The starting design was a 121-residue nanobody set against a bacterial uroporphyrin-III C-methyltransferase. All structures and binding effects described here were predicted by computer, and none was measured. Residues are numbered sequentially along each chain, not by an antibody scheme.

Target: MALRVKRVYEEPGEDDGYRVLVDRVWPRGLSRERARLSEWRKELAPSGELRKWFGHRPERWEEFKERYRRELEESGGLEGLRELARRAERENVTLLFGAKDAEHNNARALAEFAAGGEP

Starting design: QVQLQESGGGLVQPGGSLRLSCAASGFTSSSLTASWVRQAPGEGREWVSFIGADGSYKYYADSVKGRFTIARDNVKNTLYLLMDSLKSDDTAVYYCAKSRFVTPNILKFYWGQGTQVTVSS

Structure prediction before any mutation:
Amino acid sequence: MALRVKRVYEEPGEDDGYRVLVDRVWPRGLSRERARLSEWRKELAPSGELRKWFGHRPERWEEFKERYRRELEESGGLEGLRELARRAERENVTLLFGAKDAEHNNARALAEFAAGGEP
Amino acid sequence: QVQLQESGGGLVQPGGSLRLSCAASGFTSSSLTASWVRQAPGEGREWVSFIGADGSYKYYADSVKGRFTIARDNVKNTLYLLMDSLKSDDTAVYYCAKSRFVTPNILKFYWGQGTQVTVSS
């Protein structure tokens, strides 16, 4: 089974399995029915301050990941991520995000943290 | 193709020690997290420990903290679990698991066949 990363605005698929939104704020223009979430885990999202500091600037990506990981360590969020990774061993789990950048977003960072931070 | 094979299990008395090994083949040692998971008869799976790709980040379940040590040798592509002060509650089949990005957006998990550890007086 796999841990997947997918933009929340993409159509839900059967291979998505357990669908988890990892944004702090609900996606604009998306109803709960259309989102088909299994869970909304706001505590796995980066802080508002960190998100604003990152500001969609790819050159800050490596530092963003480092600071995000530290936030999760301090909050206990890495334990929550471990739980989702364990679930992904038995059924597909999809981390959902709203950002337009598919390569530099919080869900991609979480997947990298679950894999030890290297692709 | 990634393949995982555990070894090092066996029968041991309480208080004894074992070293489990997990050999990985068909894959480079770089960038994968690795973990040990155990399953006792009639029970669900329990995450015992995991280790980050470079070996610096380690996690242990409360049930094994201070007694078990996880390590990896990325040159030999081998994962270890050093088990000290074994108790009857540690009796289980021990599996290693590794993950790999098969695309940038999909992290897939691979499992070994397991090795039996029995702690009995």

The binder's CDR3 ran alongside the target's first strand, with N105, L107 and F109 making backbone hydrogen bonds to target V5, L3 and M1, respectively. Binder F101 rested against target A111, E112, A115 and P119, and T33 in CDR1 hydrogen-bonded to the backbone of target A114. In CDR2, F50 and Y57 met target R82 and L78, while framework residues R45, W47 and W111 lay along the helix bearing target R86, E89 and R90.

In trial 1, the predicted binding call for S35T, F50L and F101V was a large loss against the starting design. The variant could not be placed reliably. Shrinking both phenylalanines may have cost packing on target R82 and around A111, though the three effects could not be separated.

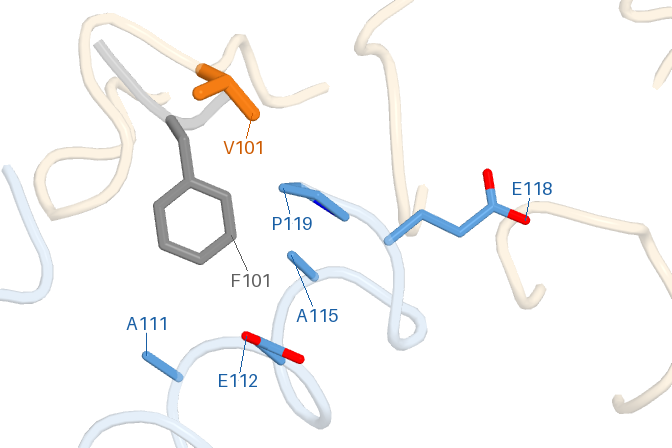
F101V laid onto the earlier pose, with the old side chain gray, the new one orange, and target residues including A111, E112 and A115 blue. Dashes in these pictures mark polar contacts in a single prediction; the discussion ignores those that don't recur across predictions.

In trial 2, the modeled complex suggested that S31D, A53S and F101W left binding about unchanged, so the starting design stayed. In a shifted pose, the tryptophan kept target A111 and E112 but exchanged A115 and P119 for V5 and R108. Binder position 31 left target E118, and binder T33 lost its hydrogen bond while gaining packing on target G116 and G117. Gains and losses may have canceled.

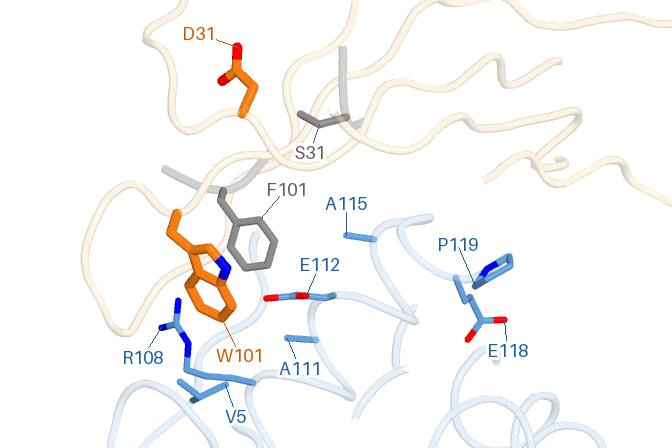
F101W and S31D, with target V5, R108, A111, E112 and E118.

With L32Y, A53S and N105G in place in trial 3, the target was predicted to be engaged far worse than by the starting design. No dependable pose emerged. Binder N105 had paired with and packed against target V5, and glycine, flexible and lacking a side chain, may have loosened that pairing.

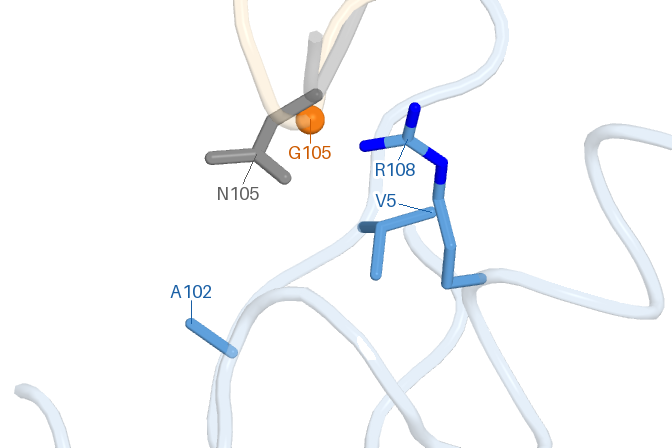
N105G beside target V5, A102 and R108.

As long as trial 4's T33Y and N105I were included, the binder was expected to fall far short of the starting design. Its placement was uncertain. A tyrosine ring may not fit where binder T33 had bonded to target A114, but the substitution facing target V5 could also have been responsible.

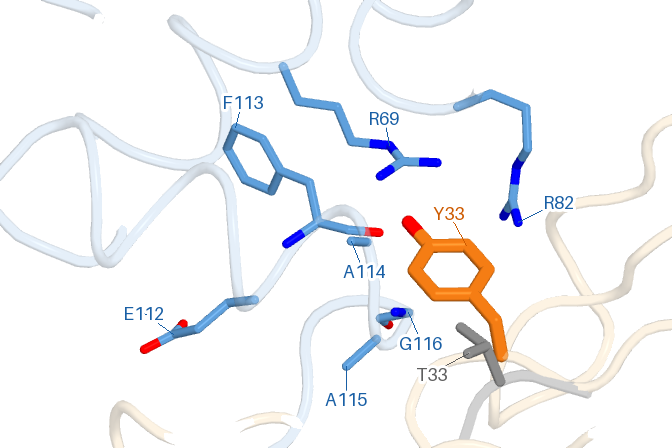
T33Y laid onto the earlier pose, near target A114, A115 and G116.

Summed up briefly, the prediction for N105M, K108P and F109I in trial 5 was far worse, with no clear pose. All three lay in the stretch paired with the target's first strand. Binder K108 had only grazed target M1 and A2, but proline restricts the backbone and could have distorted the neighboring hydrogen bonds.

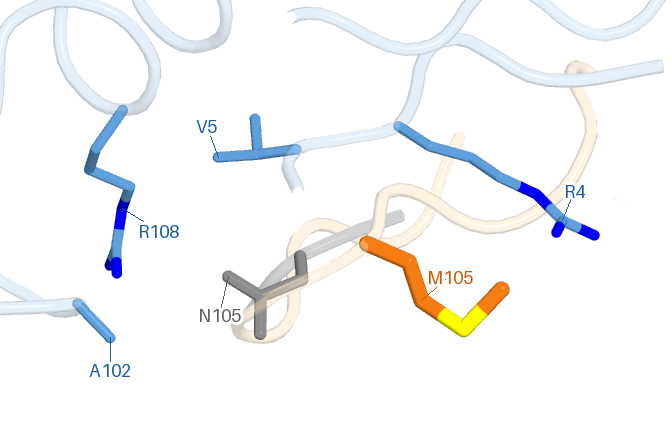
N105M with target R4, V5, A102 and R108.

In trial 6, the computed call for S31D, T33G and N105G was a large loss. The binder found no convincing position. The glycines removed side chains that had met target A115 and V5, and the aspartate put a negative charge where serine had touched target E118. Any of these might have hurt.

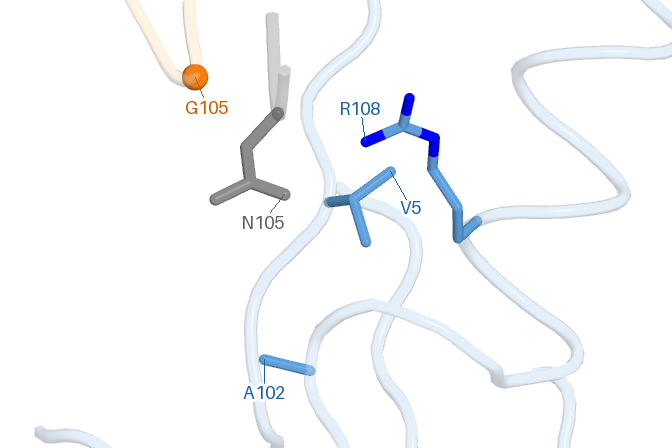
N105G laid onto the earlier pose, beside target V5, A102 and R108.

Modeling in trial 7 suggested that N105G and L107I greatly loosened binding, leaving the pose unresolved. Binder L107 had paired with target L3 while its side chain lay against L3 and A115. Isoleucine branches closer to the backbone and might fit there less well, although N105G had already appeared in two heavy losses.

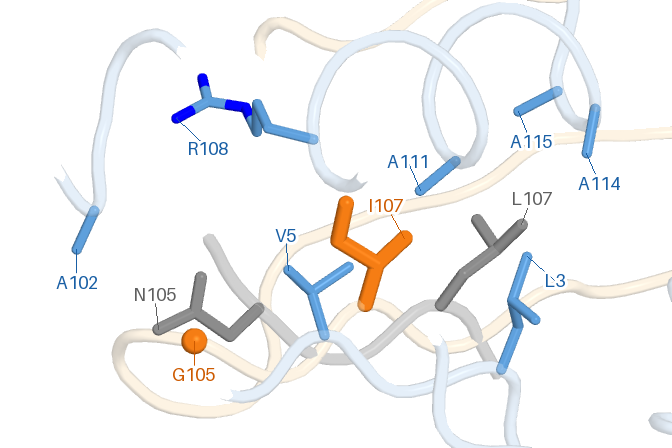
L107I and N105G, with target L3, V5, R108 and A115.

With Y57Q, N105W and I106W in trial 8, predicted engagement was worse than for the starting design. The original residues had contacted target L78, V5 and R4, respectively. Adjacent tryptophans may have crowded the paired strands, but there was no trustworthy pose to confirm this.

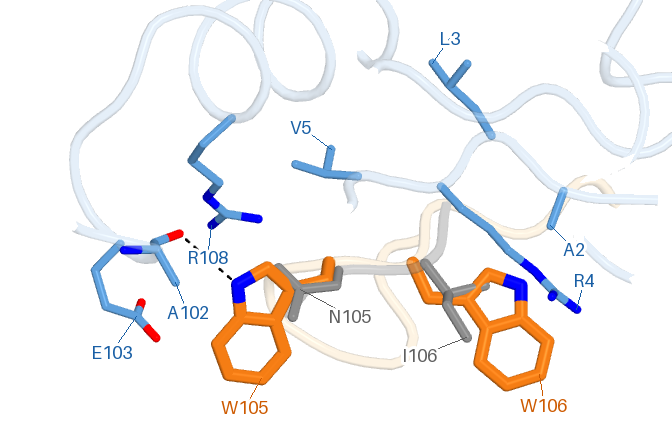
N105W and I106W, with target L3, R4, V5 and R108.

Carrying S31I, D54N and R100F in trial 9, the binder was expected to underperform the starting design. Of the replaced residues, only S31 had held a steady contact, with target E118. The variant's placement was unclear, and the contacts did not explain the loss.

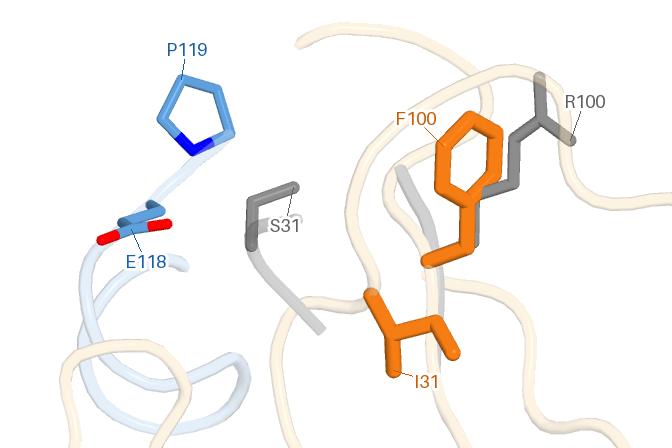
S31I and R100F laid onto the earlier pose, near target E118 and P119.

In a word, the prediction for T33Q and F50N in trial 10 was better. Binder Q33 kept the packing on target A115 and exchanged the hydrogen bond to A114 for a backbone-to-backbone bond with A115. Binder N50 gave up the phenylalanine's contact with target R82, and binder W47 left target E89. Meanwhile, binder L32 settled against target A115, and binder N105 gained a hydrogen bond to target R108. These additions plausibly outweighed the lost packing. Both substitutions were carried forward in the best design so far.

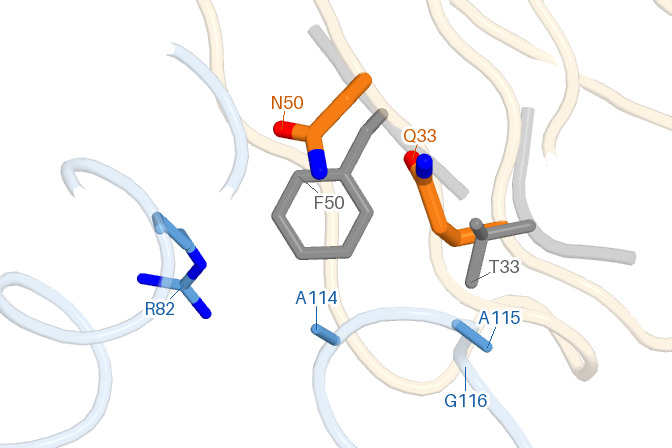
T33Q and F50N, with target R82, A114, A115 and G116.

In trial 11, the predicted call for D54P and F101Y was a large loss against that new design, with no reliable pose. Removing the binder's negative charge near target E118 might seem helpful, but proline could have bent CDR2. Tyrosine's hydroxyl may also have been poorly accommodated where binder F101 had covered target A111, E112 and A115.

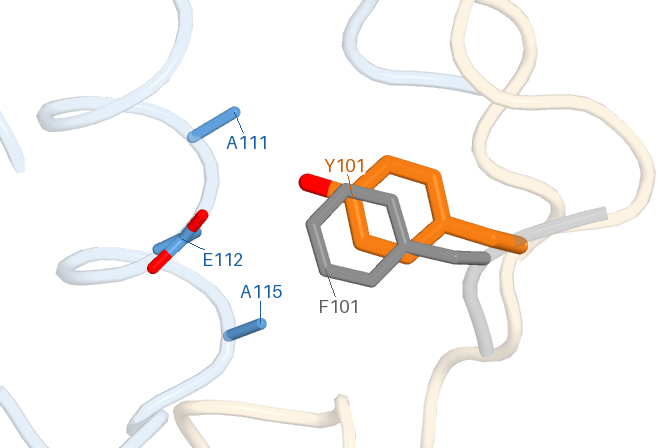
F101Y laid onto the earlier pose, against target A111, E112 and A115.

Modeling in trial 12 suggested that S99D, P104E and F109Q sharply weakened binding, and the complex was poorly defined. Glutamine replaced a binder ring that had lain on target A85, A88 and E89, probably sacrificing nonpolar packing. The two new acidic residues may also have been unwelcome near the target's glutamate-bearing C-terminal end.

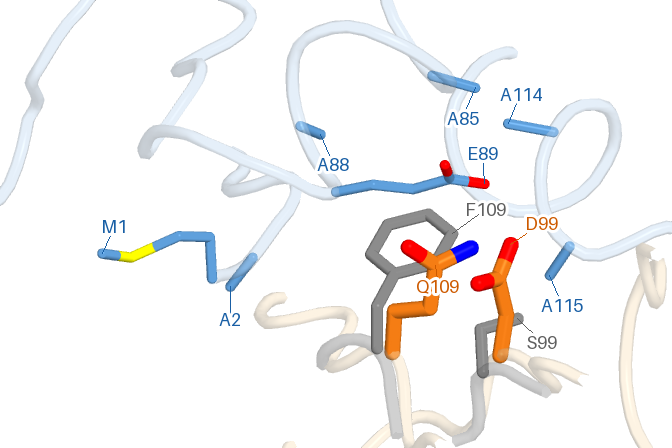
F109Q and S99D laid onto the earlier pose, with target A85, A88, E89 and A115.

With S35F and Y57M in trial 13, the target was predicted to be held far less well than by the best design so far. No pose could be trusted. Binder S35 had just brushed target E89, so phenylalanine may have been too bulky there, while methionine removed a ring that by then rested on target R82.

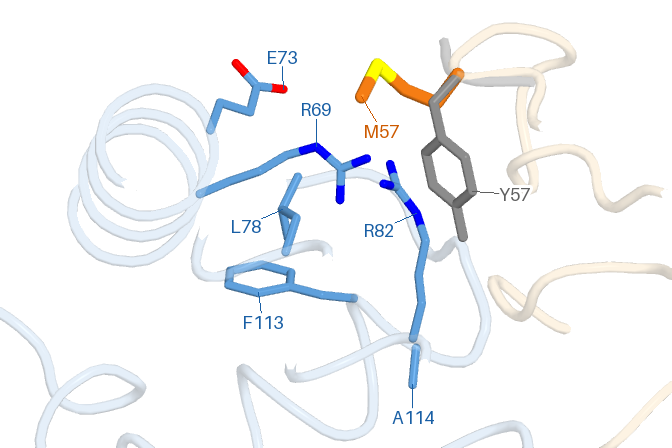
Y57M laid onto the earlier pose, near target R69, L78 and R82.

As long as it included S31K, I106W and L107M, the binder in trial 14 was expected to trail the best design so far by a wide margin. Its position was again uncertain. Of the replaced residues, only L107 had been closely engaged, against target L3, A114 and A115. That made its replacement by flexible methionine a reasonable suspect, though the bulky tryptophan could have contributed.

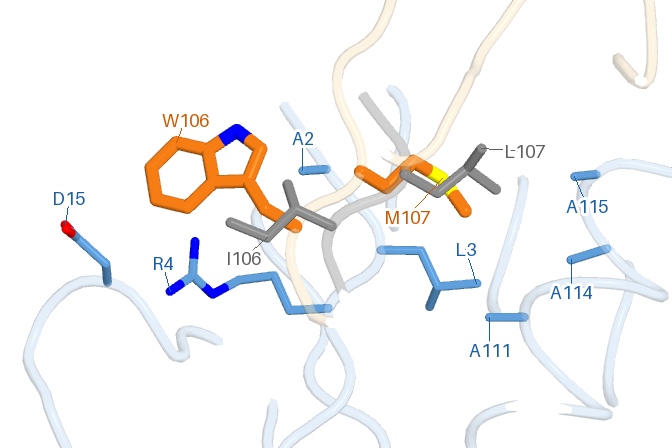
L107M and I106W laid onto the earlier pose, with target L3, R4, A114 and A115.

The one-word prediction for Q33A and A53S in trial 15 was worse. Binder Q33 and A53 had made backbone hydrogen bonds to target A115 and G116, respectively. The pose shifted and both bonds disappeared, leaving binder A33 in faint contact and S53 with no steady partner. Even backbone bonds, it seems, depend on how side chains seat a loop.

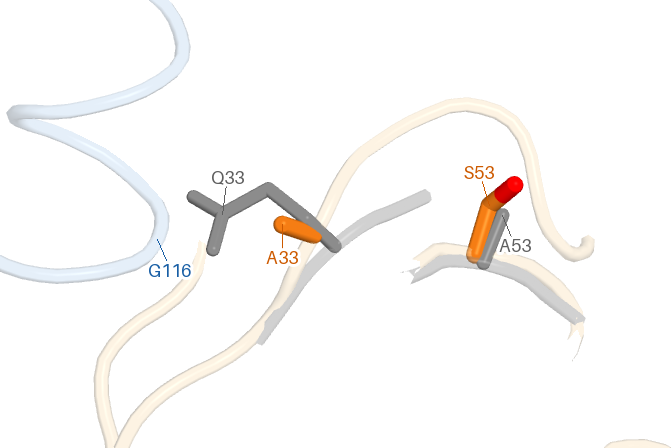
Q33A and A53S near target G116, with the old binder laid onto the new pose.

In trial 16, the computed binding call for Q33S, N50F and Y57D was a gain. Binder S33 hydrogen-bonded to the backbones of both target A114 and A115, combining bonds that threonine and glutamine had made separately. The restored F50 only skimmed target R82, and binder D57 traded the tyrosine's packing there for a light touch on target R69. Binder L32 and P104 gained packing on target G117 and P119, respectively. Serine's bonds offered a plausible explanation, although no variant isolated them. All three substitutions were kept in the new best design so far.

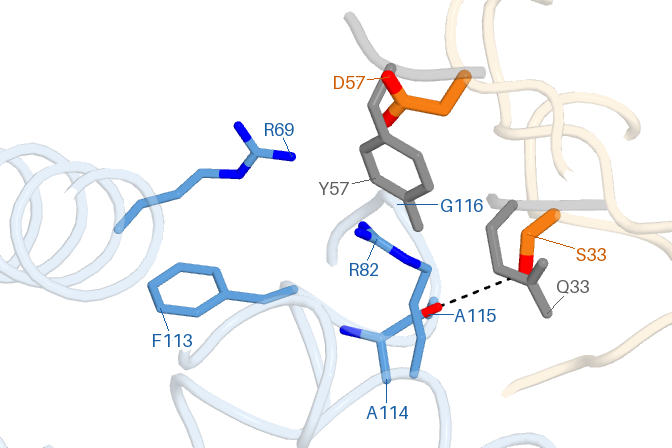
Q33S and Y57D, with target R69, R82, A114 and A115.

The modeled complex in trial 17 suggested that P104E and N105I loosened binding greatly. Binder I105 preserved the pairing and packing with target V5 but lost asparagine's hydrogen bond to R108. Binder E104 made a backbone bond to target R108, yet gave up the packing on P119 and brought its negative charge close to target E103. Repulsion, the missing asparagine bond and the loss of proline's rigidity could each have mattered.

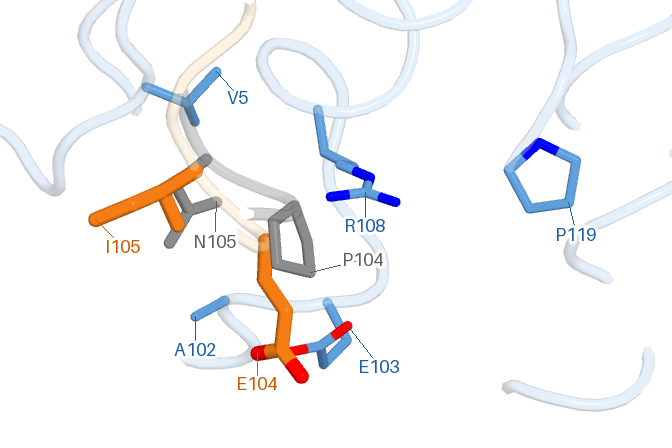
N105I and P104E, with target V5, E103, R108 and P119.

With Y59K and F109I in place in trial 18, predicted engagement was far worse than for the best design so far. Binder Y59 had hydrogen-bonded to target R82, whereas lysine kept the packing but set one positive charge beside another. Binder I109 retained the contacts with target M1, A88 and E89. Target R82 gained a salt bridge with binder D57 and packing from F50, but binder L32 left target A115 and G117, and binder S35 lost a hydrogen bond to target E89. The charge conflict seemed the clearer cause, although the smaller side chain at 109 could have shared the blame.

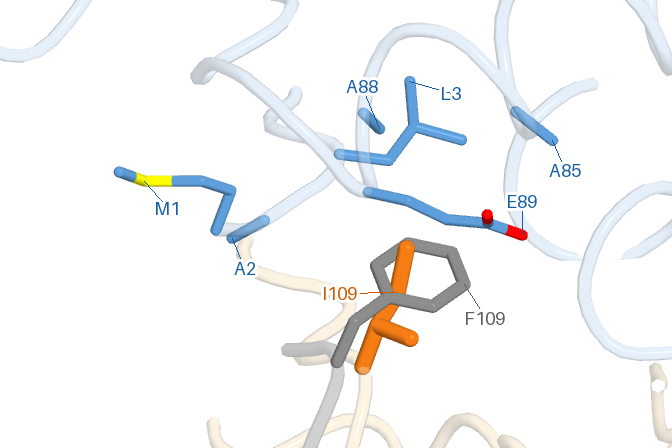
F109I with target M1, A85, A88 and E89.

The best design overall came from trial 16. Because position 50 had returned to phenylalanine, it differed from the start only by T33S and Y57D. It was predicted to bind far better than the starting design, with moderate confidence in the modeled interface.

Final design: QVQLQESGGGLVQPGGSLRLSCAASGFTSSSLSASWVRQAPGEGREWVSFIGADGSDKYYADSVKGRFTIARDNVKNTLYLLMDSLKSDDTAVYYCAKSRFVTPNILKFYWGQGTQVTVSS

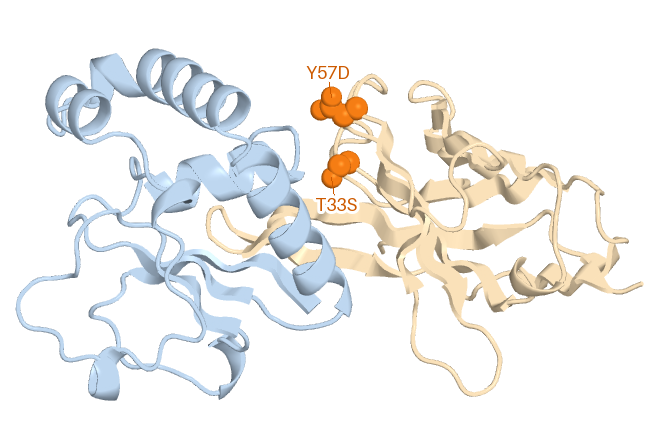
The whole final complex, with the target pale blue, the binder pale orange and the side chains that differ from the start as orange spheres.

Against this target, the predictions favor a CDR3 whose positions 105, 107 and 109 pair with the backbone of target V5, L3 and M1. The preferred side chains are asparagine at 105, which also bonds to target R108, leucine at 107 against target L3 and A115, and phenylalanine at 109 on target A88 and E89. Nearby, they favor proline at 104 against target P119 and a nonpolar aromatic ring at 101, where phenylalanine was retained and tryptophan was tolerated in one combination.

Outside CDR3, they favor a polar, nonaromatic residue at binder position 33, with serine reaching the backbones of both target A114 and A115. Support comes from binder L32 and A53 along target A115 to G117, a small serine at 35 bonding to target E89, tyrosine at 59 on target R82, and framework R45, W47 and W111 along the same helix.

The predictions disfavor variants with glycine, proline or tryptophan introduced into the pairing stretch, bulky rings at binder positions 33 or 35, a positive charge beside target R82, or a negative one beside target E103. Since every trial combined substitutions, these preferences for individual positions remain inferences.